The edge of a β-sheet poses a mixed problem for a binder. Its backbone groups accept partners only in the proper geometry, while the surrounding side chains offer charges, amides and nonpolar patches that must compete with water for any newcomer. The site in this case, on a thioesterase domain-containing protein from Eubacteriales, combined strands with nearby loops and a short stretch of helix.

Target sequence: MASLDVLGTSNIWRYLGIDIITNEQGKRGVKINNTDDLKQVHGSLHGGIIATAIDTAMAVAVNETIGPDHYAVTVELKVNYLLPVVDSDIYAYANLVKAGKRLFIGTINVYDENDSLVAIGSSTFSLITRTKDIK

The starting design was a 90-residue minibinder: GRKLKSKLVQYTLKIDGDKATVTVAVRVNGEIKKVTVTIKESEKKKTLTAVLAVGGFLVTVTITITYDPDDGYTIEVEVTEEPDPNDPDN

Co-folded model of the target and the binder:
């Protein structure tokens, strides 16, 4: 819990309105509040924000499996946008297909408030061991 | 027969020492059922198949966890469903 609490306190997560959540199935993911600041000119949620939901959901899933001496960075993120999102928050969850010693591979689903699948993604994260003093 | 109005499949991987646990949650038409499988690294590969009655359907969940000392864990989840013949709406 402490590592996820730290992840959720990041300035960018707070700026974008990203919350770590647990759904009724017990799965952790992220919710992004669809405020007016995140909308495109024509009123739908910006695709970059949906991509951020995918990336942060993957970060949550990866961080549930690694210890405090490690962190992970995004190597690849692919998004397929399926439906526009207008007046709904979004909810993203990642399933890890591979949890390796260096690489994590996952698939991500993004839903609106009506449980409609609005986007899917795939992502690869790389494990980084915190730099230790060579001393 | 009963209609499939919604289906959601999610799973969580937890790693504890030399063991990994996968919990698969299936939600069908609002009803949730879970299947859990644990593998030790020494087992290398483990497959579990379970049939769940959920939301008017018989849902078959197949979970395969493979461990390789060089690559770590690989998780494969397959879920299929068919109308439950014992559901009164079928």
């Amino acid at each position: 819990m402490a590592s996820l609490d730290v992840l959720g306190t990041s300035n960018i997560w707070r700026y974008l309105g990203i919350d770590i959540i647990t759904n009724e199935q017990g799965k952790r993911g992220v919710k992004i509040n669809n405020t007016d600041d995140l909308k495109q000119v024509h009123g739908s949620l910006h695709g970059g924000i949906i991509a951020t939901a995918i990336d942060t959901a993957m970060a949550v899933a990866v961080n549930e499996t690694i210890g405090p001496d490690h962190y992970a960075v995004t190597v690849e993120l692919k998004v397929n946008y399926l439906l526009p999102v207008v007046d709904s928050d979004i909810y993203a969850y990642a399933n890890l297909v591979k949890a390796g010693k260096r690489l994590f591979i996952g698939t991500i689903n993004v839903y609106d408030e009506n449980d409609s699948l609005v986007a899917i993604g795939s992502s690869t994260f790389s494990l980084i061991t915190r730099t230790k003093d060579i001393k | 027969g009963r209609k499939l109005k919604s289906k959601l499949v999610q799973y969580t991987l937890k790693i504890d020492g030399d063991k990994a646990t996968v919990t698969v949650a299936v939600r069908v038409n609002g009803e949730i059922k879970k299947v859990t499988v644990t593998i030790k690294e020494s087992e290398k590969k483990k497959t579990l198949t379970a049939v769940l009655a959920v939301g008017g359907f018989l849902v078959t969940v197949t979970i395969t966890i493979t461990y390789d000392p060089d690559d770590g864990y690989t998780i494969e989840v397959e879920v299929t469903e068919e109308p439950d013949p014992n559901d009164p709406d079928n």

Its first strand lay against target K27, Y93, N95 and L96, its second and third strands met the target loop at E24 and Q25, and its sixth strand paired with the backbone of target V97 and A99. All structures and effects on binding described here were computed predictions, not measurements. Each mutant was made from the best design so far, the current lead, and compared with it.

## Mutant 1: Q10F

Binder Q10, in the first strand, hydrogen-bonded to target N23 and rested against target K27 and Y93. With phenylalanine there, the predicted interface was far worse than that of the starting design. No reliable pose emerged, so contacts could not explain the loss, and the mutation was dropped.

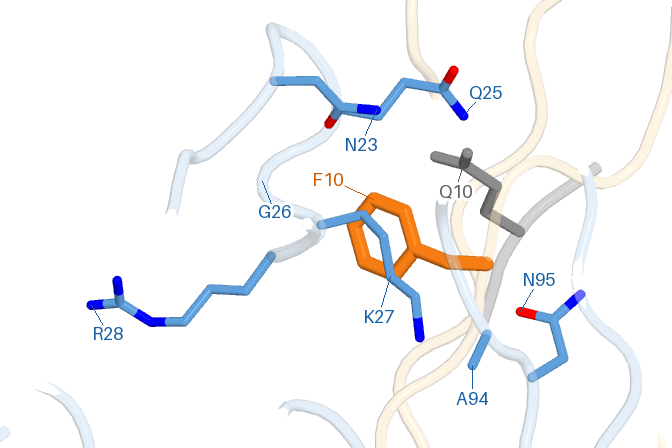
Q10F laid onto the earlier pose near target N23, K27 and N95, with the old side chain gray, the new one orange and target residues blue. These views use one predicted model apiece and draw its polar contacts as dashes; a bond that most other predictions lack is treated as absent in the text.

## Mutant 2: L13I and Y73V

Binder L13, in the first strand, leaned on target T65, while binder Y73, in the sixth, shared a backbone hydrogen bond with target A99. Together the mutations were predicted to weaken binding. I13 only grazed target T65, L96 and A99, whereas V73 kept the backbone bond. A poorer fit of the β-branched isoleucine was plausible, but this mutant could not separate the two changes.

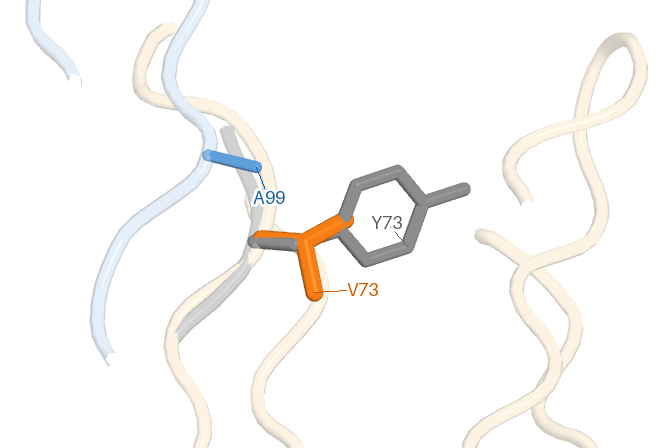
Y73V beside target A99.

## Mutant 3: V26D

Binder V26, in the second strand, made only glancing contact with target Q25. Predicted binding deteriorated sharply with aspartate, and the complex could not be modelled with confidence. Since the valine had offered the target so little, the charge may instead have disturbed the binder's own sheet.

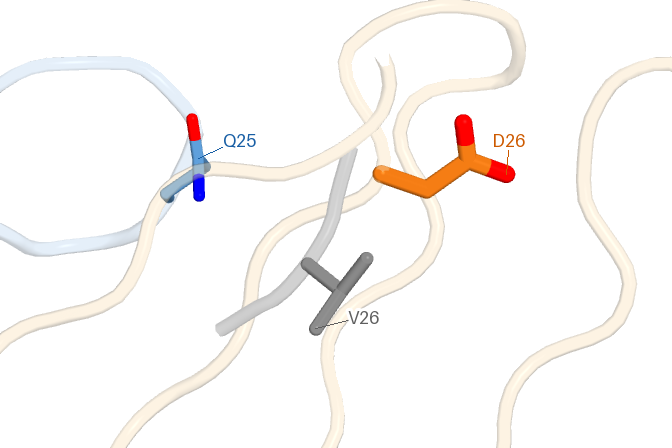
V26D laid onto the earlier pose, beside target Q25.

## Mutant 4: L13D and I32V

Binder L13 touched target T65, and binder I32, in the third strand, lay against target E24 and Q25. With L13D and I32V, the modelled association seemed to deteriorate greatly, leaving no dependable pose. A carboxylate would probably be costly where leucine had made nonpolar contact, although the shorter side chain at position 32 may have contributed.

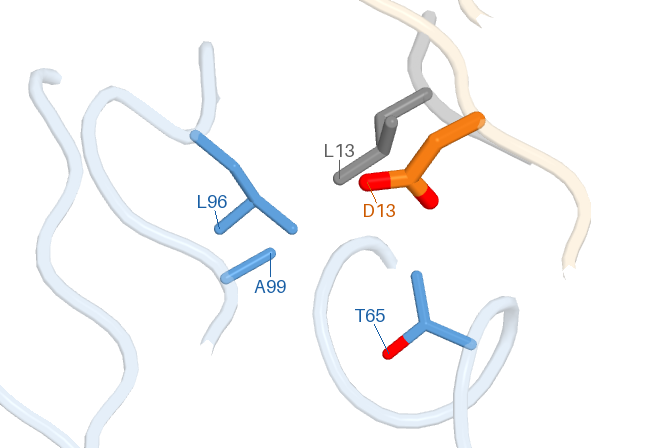
L13D near target T65, L96 and A99.

## Mutant 5: T12N

Binder T12, in the first strand, scarcely reached target K27 and E64. The change to asparagine was predicted to stabilize binding, and this mutant became the current lead. N12 hydrogen-bonded to the backbone of target G26 and settled against target K27. Elsewhere, binder R27 gained contact with target Q25, while binder L8 lost its packing against target Q25 and Y111. The amide probably reached a backbone partner that threonine's shorter hydroxyl arm could not.

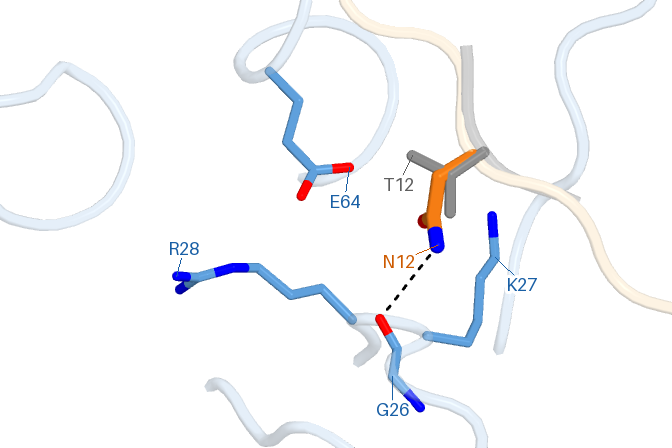
T12N among target G26, K27, R28 and E64.

## Mutant 6: Q10M

In the current lead, binder Q10 hydrogen-bonded to target N23 and touched target K27. The methionine mutant was predicted to be a tighter binder and was carried forward. M10 gave up the hydrogen bond but lay against target K27, Y93 and Y111, and the backbone of binder A25 gained a bond to target Q25. Two aromatic rings and the hydrocarbon stem of a lysine apparently suited a flexible nonpolar side chain better than an amide.

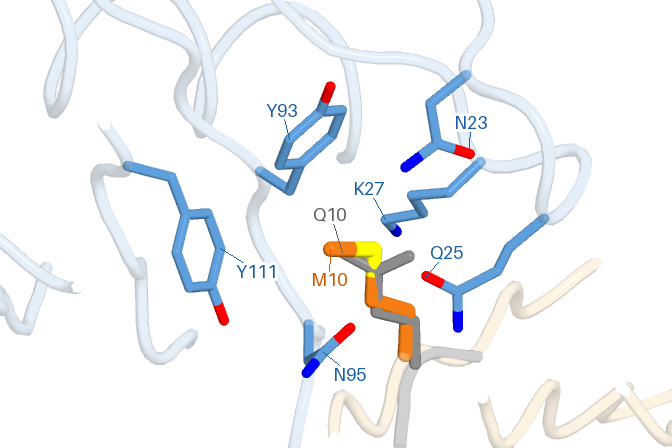
Q10M among target N23, K27, Y93 and Y111.

## Mutant 7: L8N

Binder L8, in the loop before the first strand, now touched target Y111 and D115, and its backbone bonded to target Q25. With asparagine, the computed interface was likely better, and the mutation was kept. N8 retained only the backbone bond, but binder S6 and the backbone of binder K7 formed hydrogen bonds to target Y111, against which K7 also packed. Binder M10 lost that tyrosine, and binder Y11 lost its backbone bond to target N95. The benefit seemed indirect, as though removing leucine let the loop settle differently.

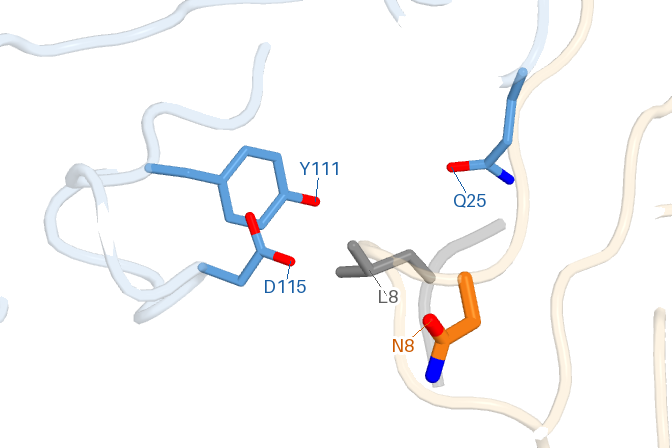
L8N near target Q25, Y111 and D115.

## Mutant 8: M10N

Binder M10 sat against target Q25, K27 and Y93. Asparagine in its place was predicted to weaken binding. N10 hydrogen-bonded to target Q25 but no longer reached target Y93, and the salt bridge from binder R27 to target D115 disappeared. The new polar bond apparently did not repay these losses.

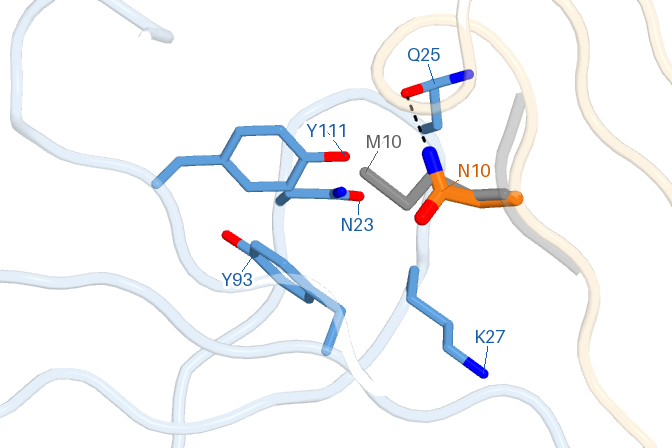
M10N among target Q25, K27, Y93 and Y111.

## Mutant 9: A25K

Binder A25, in the second strand, touched target Q25 and bonded to it through the main chain. Predicted binding deteriorated after the change to lysine. K25 kept both contacts and added a bond to the backbone of target Q25. Binder L13 and I15 gained backbone bonds to target T65, while binder N12 lost its bond to target G26. These contacts did not readily explain the decline.

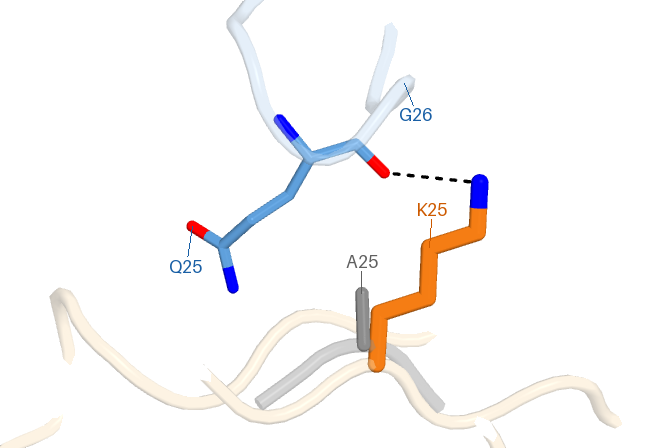
A25K beside target Q25 and G26.

## Mutant 10: M10L

Leucine replaced binder M10, which had contacted target Q25, K27 and Y93. The modelled association seemed to deteriorate. L10 kept target K27 and Y93 but lost target Q25, and binder R27 again lost its salt bridge to target D115, although binder K7 gained one. Nonpolar character alone appeared insufficient, and the branched leucine may have lacked methionine's reach.

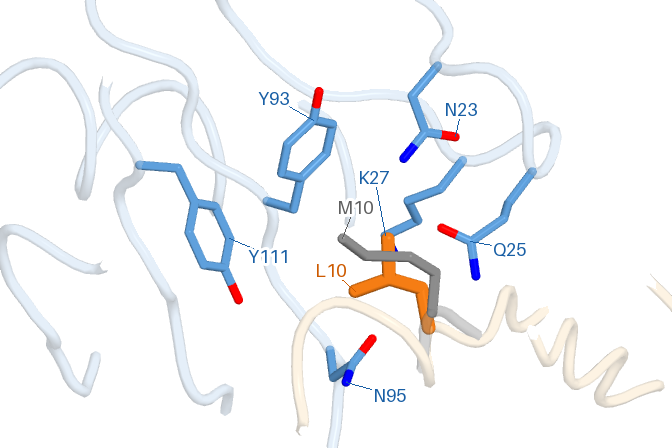
M10L among target Q25, K27, Y93 and Y111.

## Mutant 11: L13R

Arginine replaced binder L13, which had rested on T65 in the target helix. The computed verdict was strongly destabilizing for binding, and no trustworthy pose remained. A long, charged side chain was probably hard to accommodate near target T65, L96 and A99. The earlier mutant containing L13D was consistent with this patch disfavoring charge of either sign.

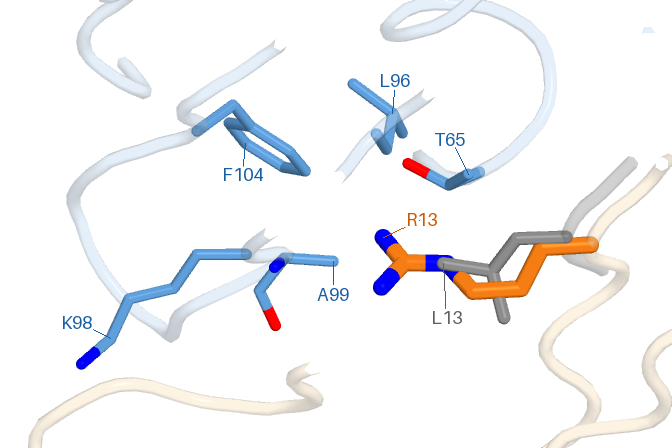
L13R laid onto the earlier pose, near target T65, L96, K98, A99 and F104.

## Mutant 12: Y73V

Binder Y73 paired through its backbone with target A99. The valine mutant was predicted to bind about as tightly as the current lead, and it was not adopted. V73 preserved the pairing, as expected of a main-chain bond and a residue well suited to strands. This result pointed to L13I as the likelier cause of the loss in mutant 2, though the background had since changed.

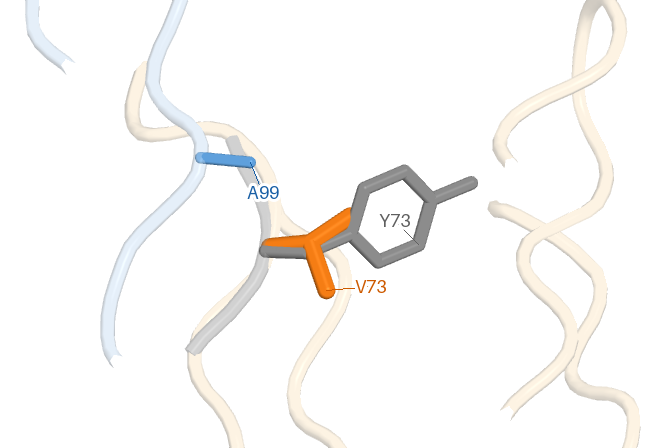
Y73V next to target A99.

## Mutant 13: N12F and E41K

Binder N12 hydrogen-bonded to the backbone of target G26, while binder E41, in a loop, had no lasting contact with the target. The double mutant's predicted interface was far worse. F12 lay against target G26 and K27 without the hydrogen bond, and K41 likewise found no steady partner. Loss of the amide was the more direct explanation, but an effect of the charge reversal could not be excluded.

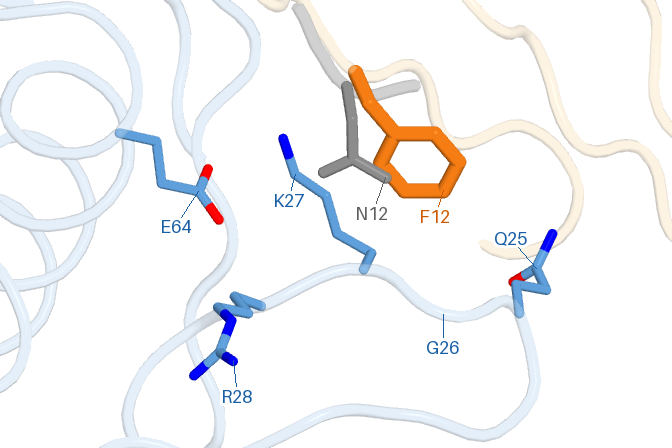
N12F among target Q25, G26, K27 and E64.

## Mutant 14: M10F and Y11S

Binder M10 touched target Q25, K27 and Y93. Its neighbor Y11 lay against target N95 and L96, bonded to the backbone of the latter, and used its own backbone to bond to target K27. The two mutations were predicted to strengthen binding, and both entered the current lead.

F10 added target Y111 to methionine's contacts. S11 gave up target L96 but bonded to target N95 through both side chain and backbone. Binder L13 now touched target L96, and binder L13 and I15 made backbone bonds to target T65, although binder N12 lost its bond to target G26. Phenylalanine had fared very badly in mutant 1, so its value apparently depended on context. The smaller serine may have let the strand seat the ring, but neither mutation was tested alone in this background, and positions 8 and 12 had also changed since then.

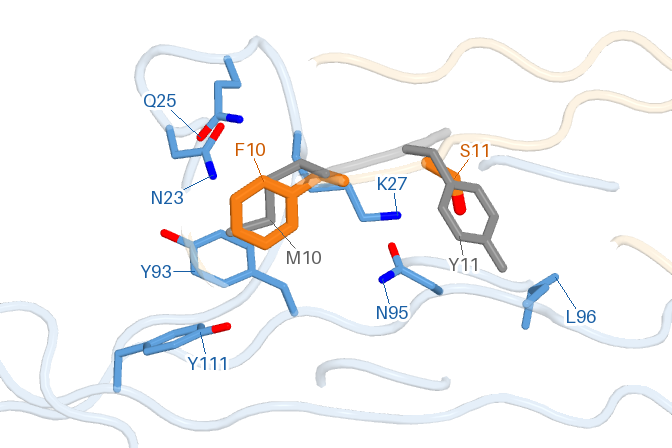
M10F and Y11S among target Q25, K27, Y93, N95, L96 and Y111.

## Mutant 15: K14Y

Binder K14, in the first strand, only brushed target E64 and T65. Predicted binding deteriorated with tyrosine. Y14 made no persistent contact, and the flanking L13 and I15 both lost their backbone bonds to target T65. The ring may have shifted this end of the strand away from the target helix.

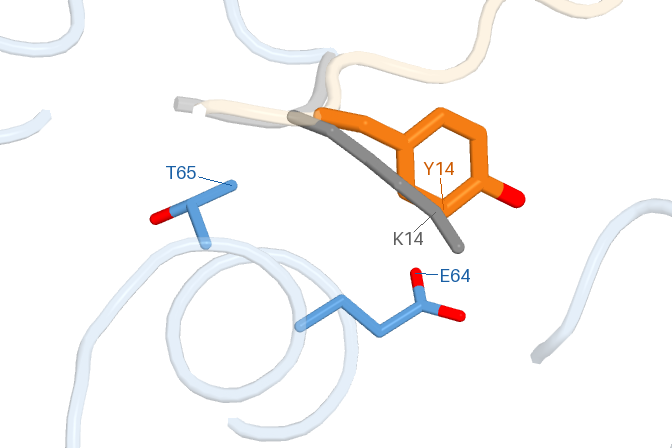
K14Y near target E64 and T65.

## Mutant 16: F10M and Y73A

Binder F10 contacted target Q25, K27, Y93 and Y111, and binder Y73 paired with the backbone of target A99. With both mutations, the modelled association seemed to deteriorate. M10 did not reach target Y111. A73 kept its backbone bond, but the side chain of binder I75 lost contact with target V97. Reduced packing in either region could have been responsible.

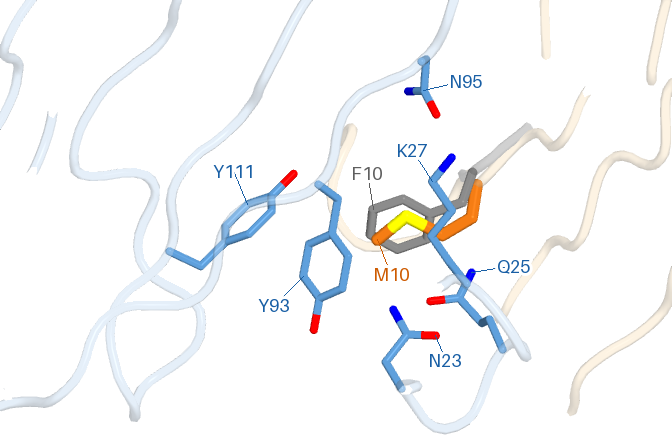
F10M among target Q25, K27, Y93 and Y111.

## Mutant 17: F10Y

This mutation added a hydroxyl to binder F10, whose ring lay against target Q25, K27, Y93 and Y111. It was predicted to destabilize binding. Y10 lost target Y111, and packing also lapsed between binder L13 and target L96 and between binder I75 and target V97. The hydroxyl probably demanded room or hydration that the site could not provide without displacing the binder.

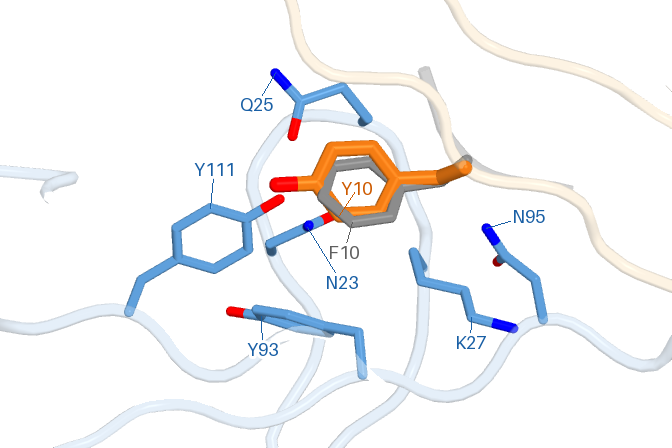
F10Y among target Q25, K27, Y93 and Y111.

## What the target favored

The best design was mutant 14, which differed from the start by L8N, Q10F, Y11S and T12N. Its interface was modelled with confidence, and its predicted binding was far better than that of the starting design.

Final sequence: GRKLKSKNVFSNLKIDGDKATVTVAVRVNGEIKKVTVTIKESEKKKTLTAVLAVGGFLVTVTITITYDPDDGYTIEVEVTEEPDPNDPDN

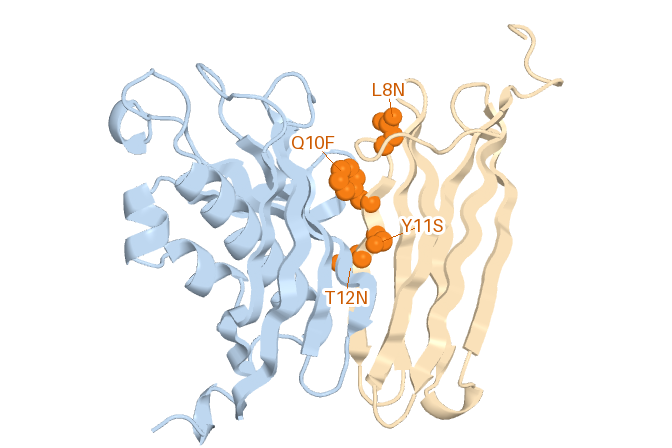
The whole final complex, with the target pale blue, the binder pale orange and the side chains that differ from the start as orange spheres.

The predictions favored a binder held along much of its length by main-chain hydrogen bonds. The first strand bonded to target K27, N95 and T65, and binder positions 73 and 75 paired with target A99 and V97. Position 73 accepted valine as readily as tyrosine. Binder R27 supplied salt bridges to target E24 and D115, while binder I32 covered target E24 and Q25.

Among the side chains, position 10 did best with a large nonpolar group spanning target Q25, K27, Y93 and Y111, namely phenylalanine accompanied by a small, hydrogen-bonding serine at position 11. Leucine was favored at position 13, against target T65 and L96. Asparagine was favored at positions 8 and 12, although the first seemed to act through its loop and the second no longer made its hydrogen bond in the final model.

The predictions argued against charge at binder positions 13 and 26, lysine at 25, tyrosine at 14 and probably phenylalanine at 12. At position 10 they disfavored amides, leucine and tyrosine, and even phenylalanine in the starting background. Extra hydrogen bonds did not by themselves improve predicted binding, which appeared to depend more on side chains that let the whole first strand lie well against the target.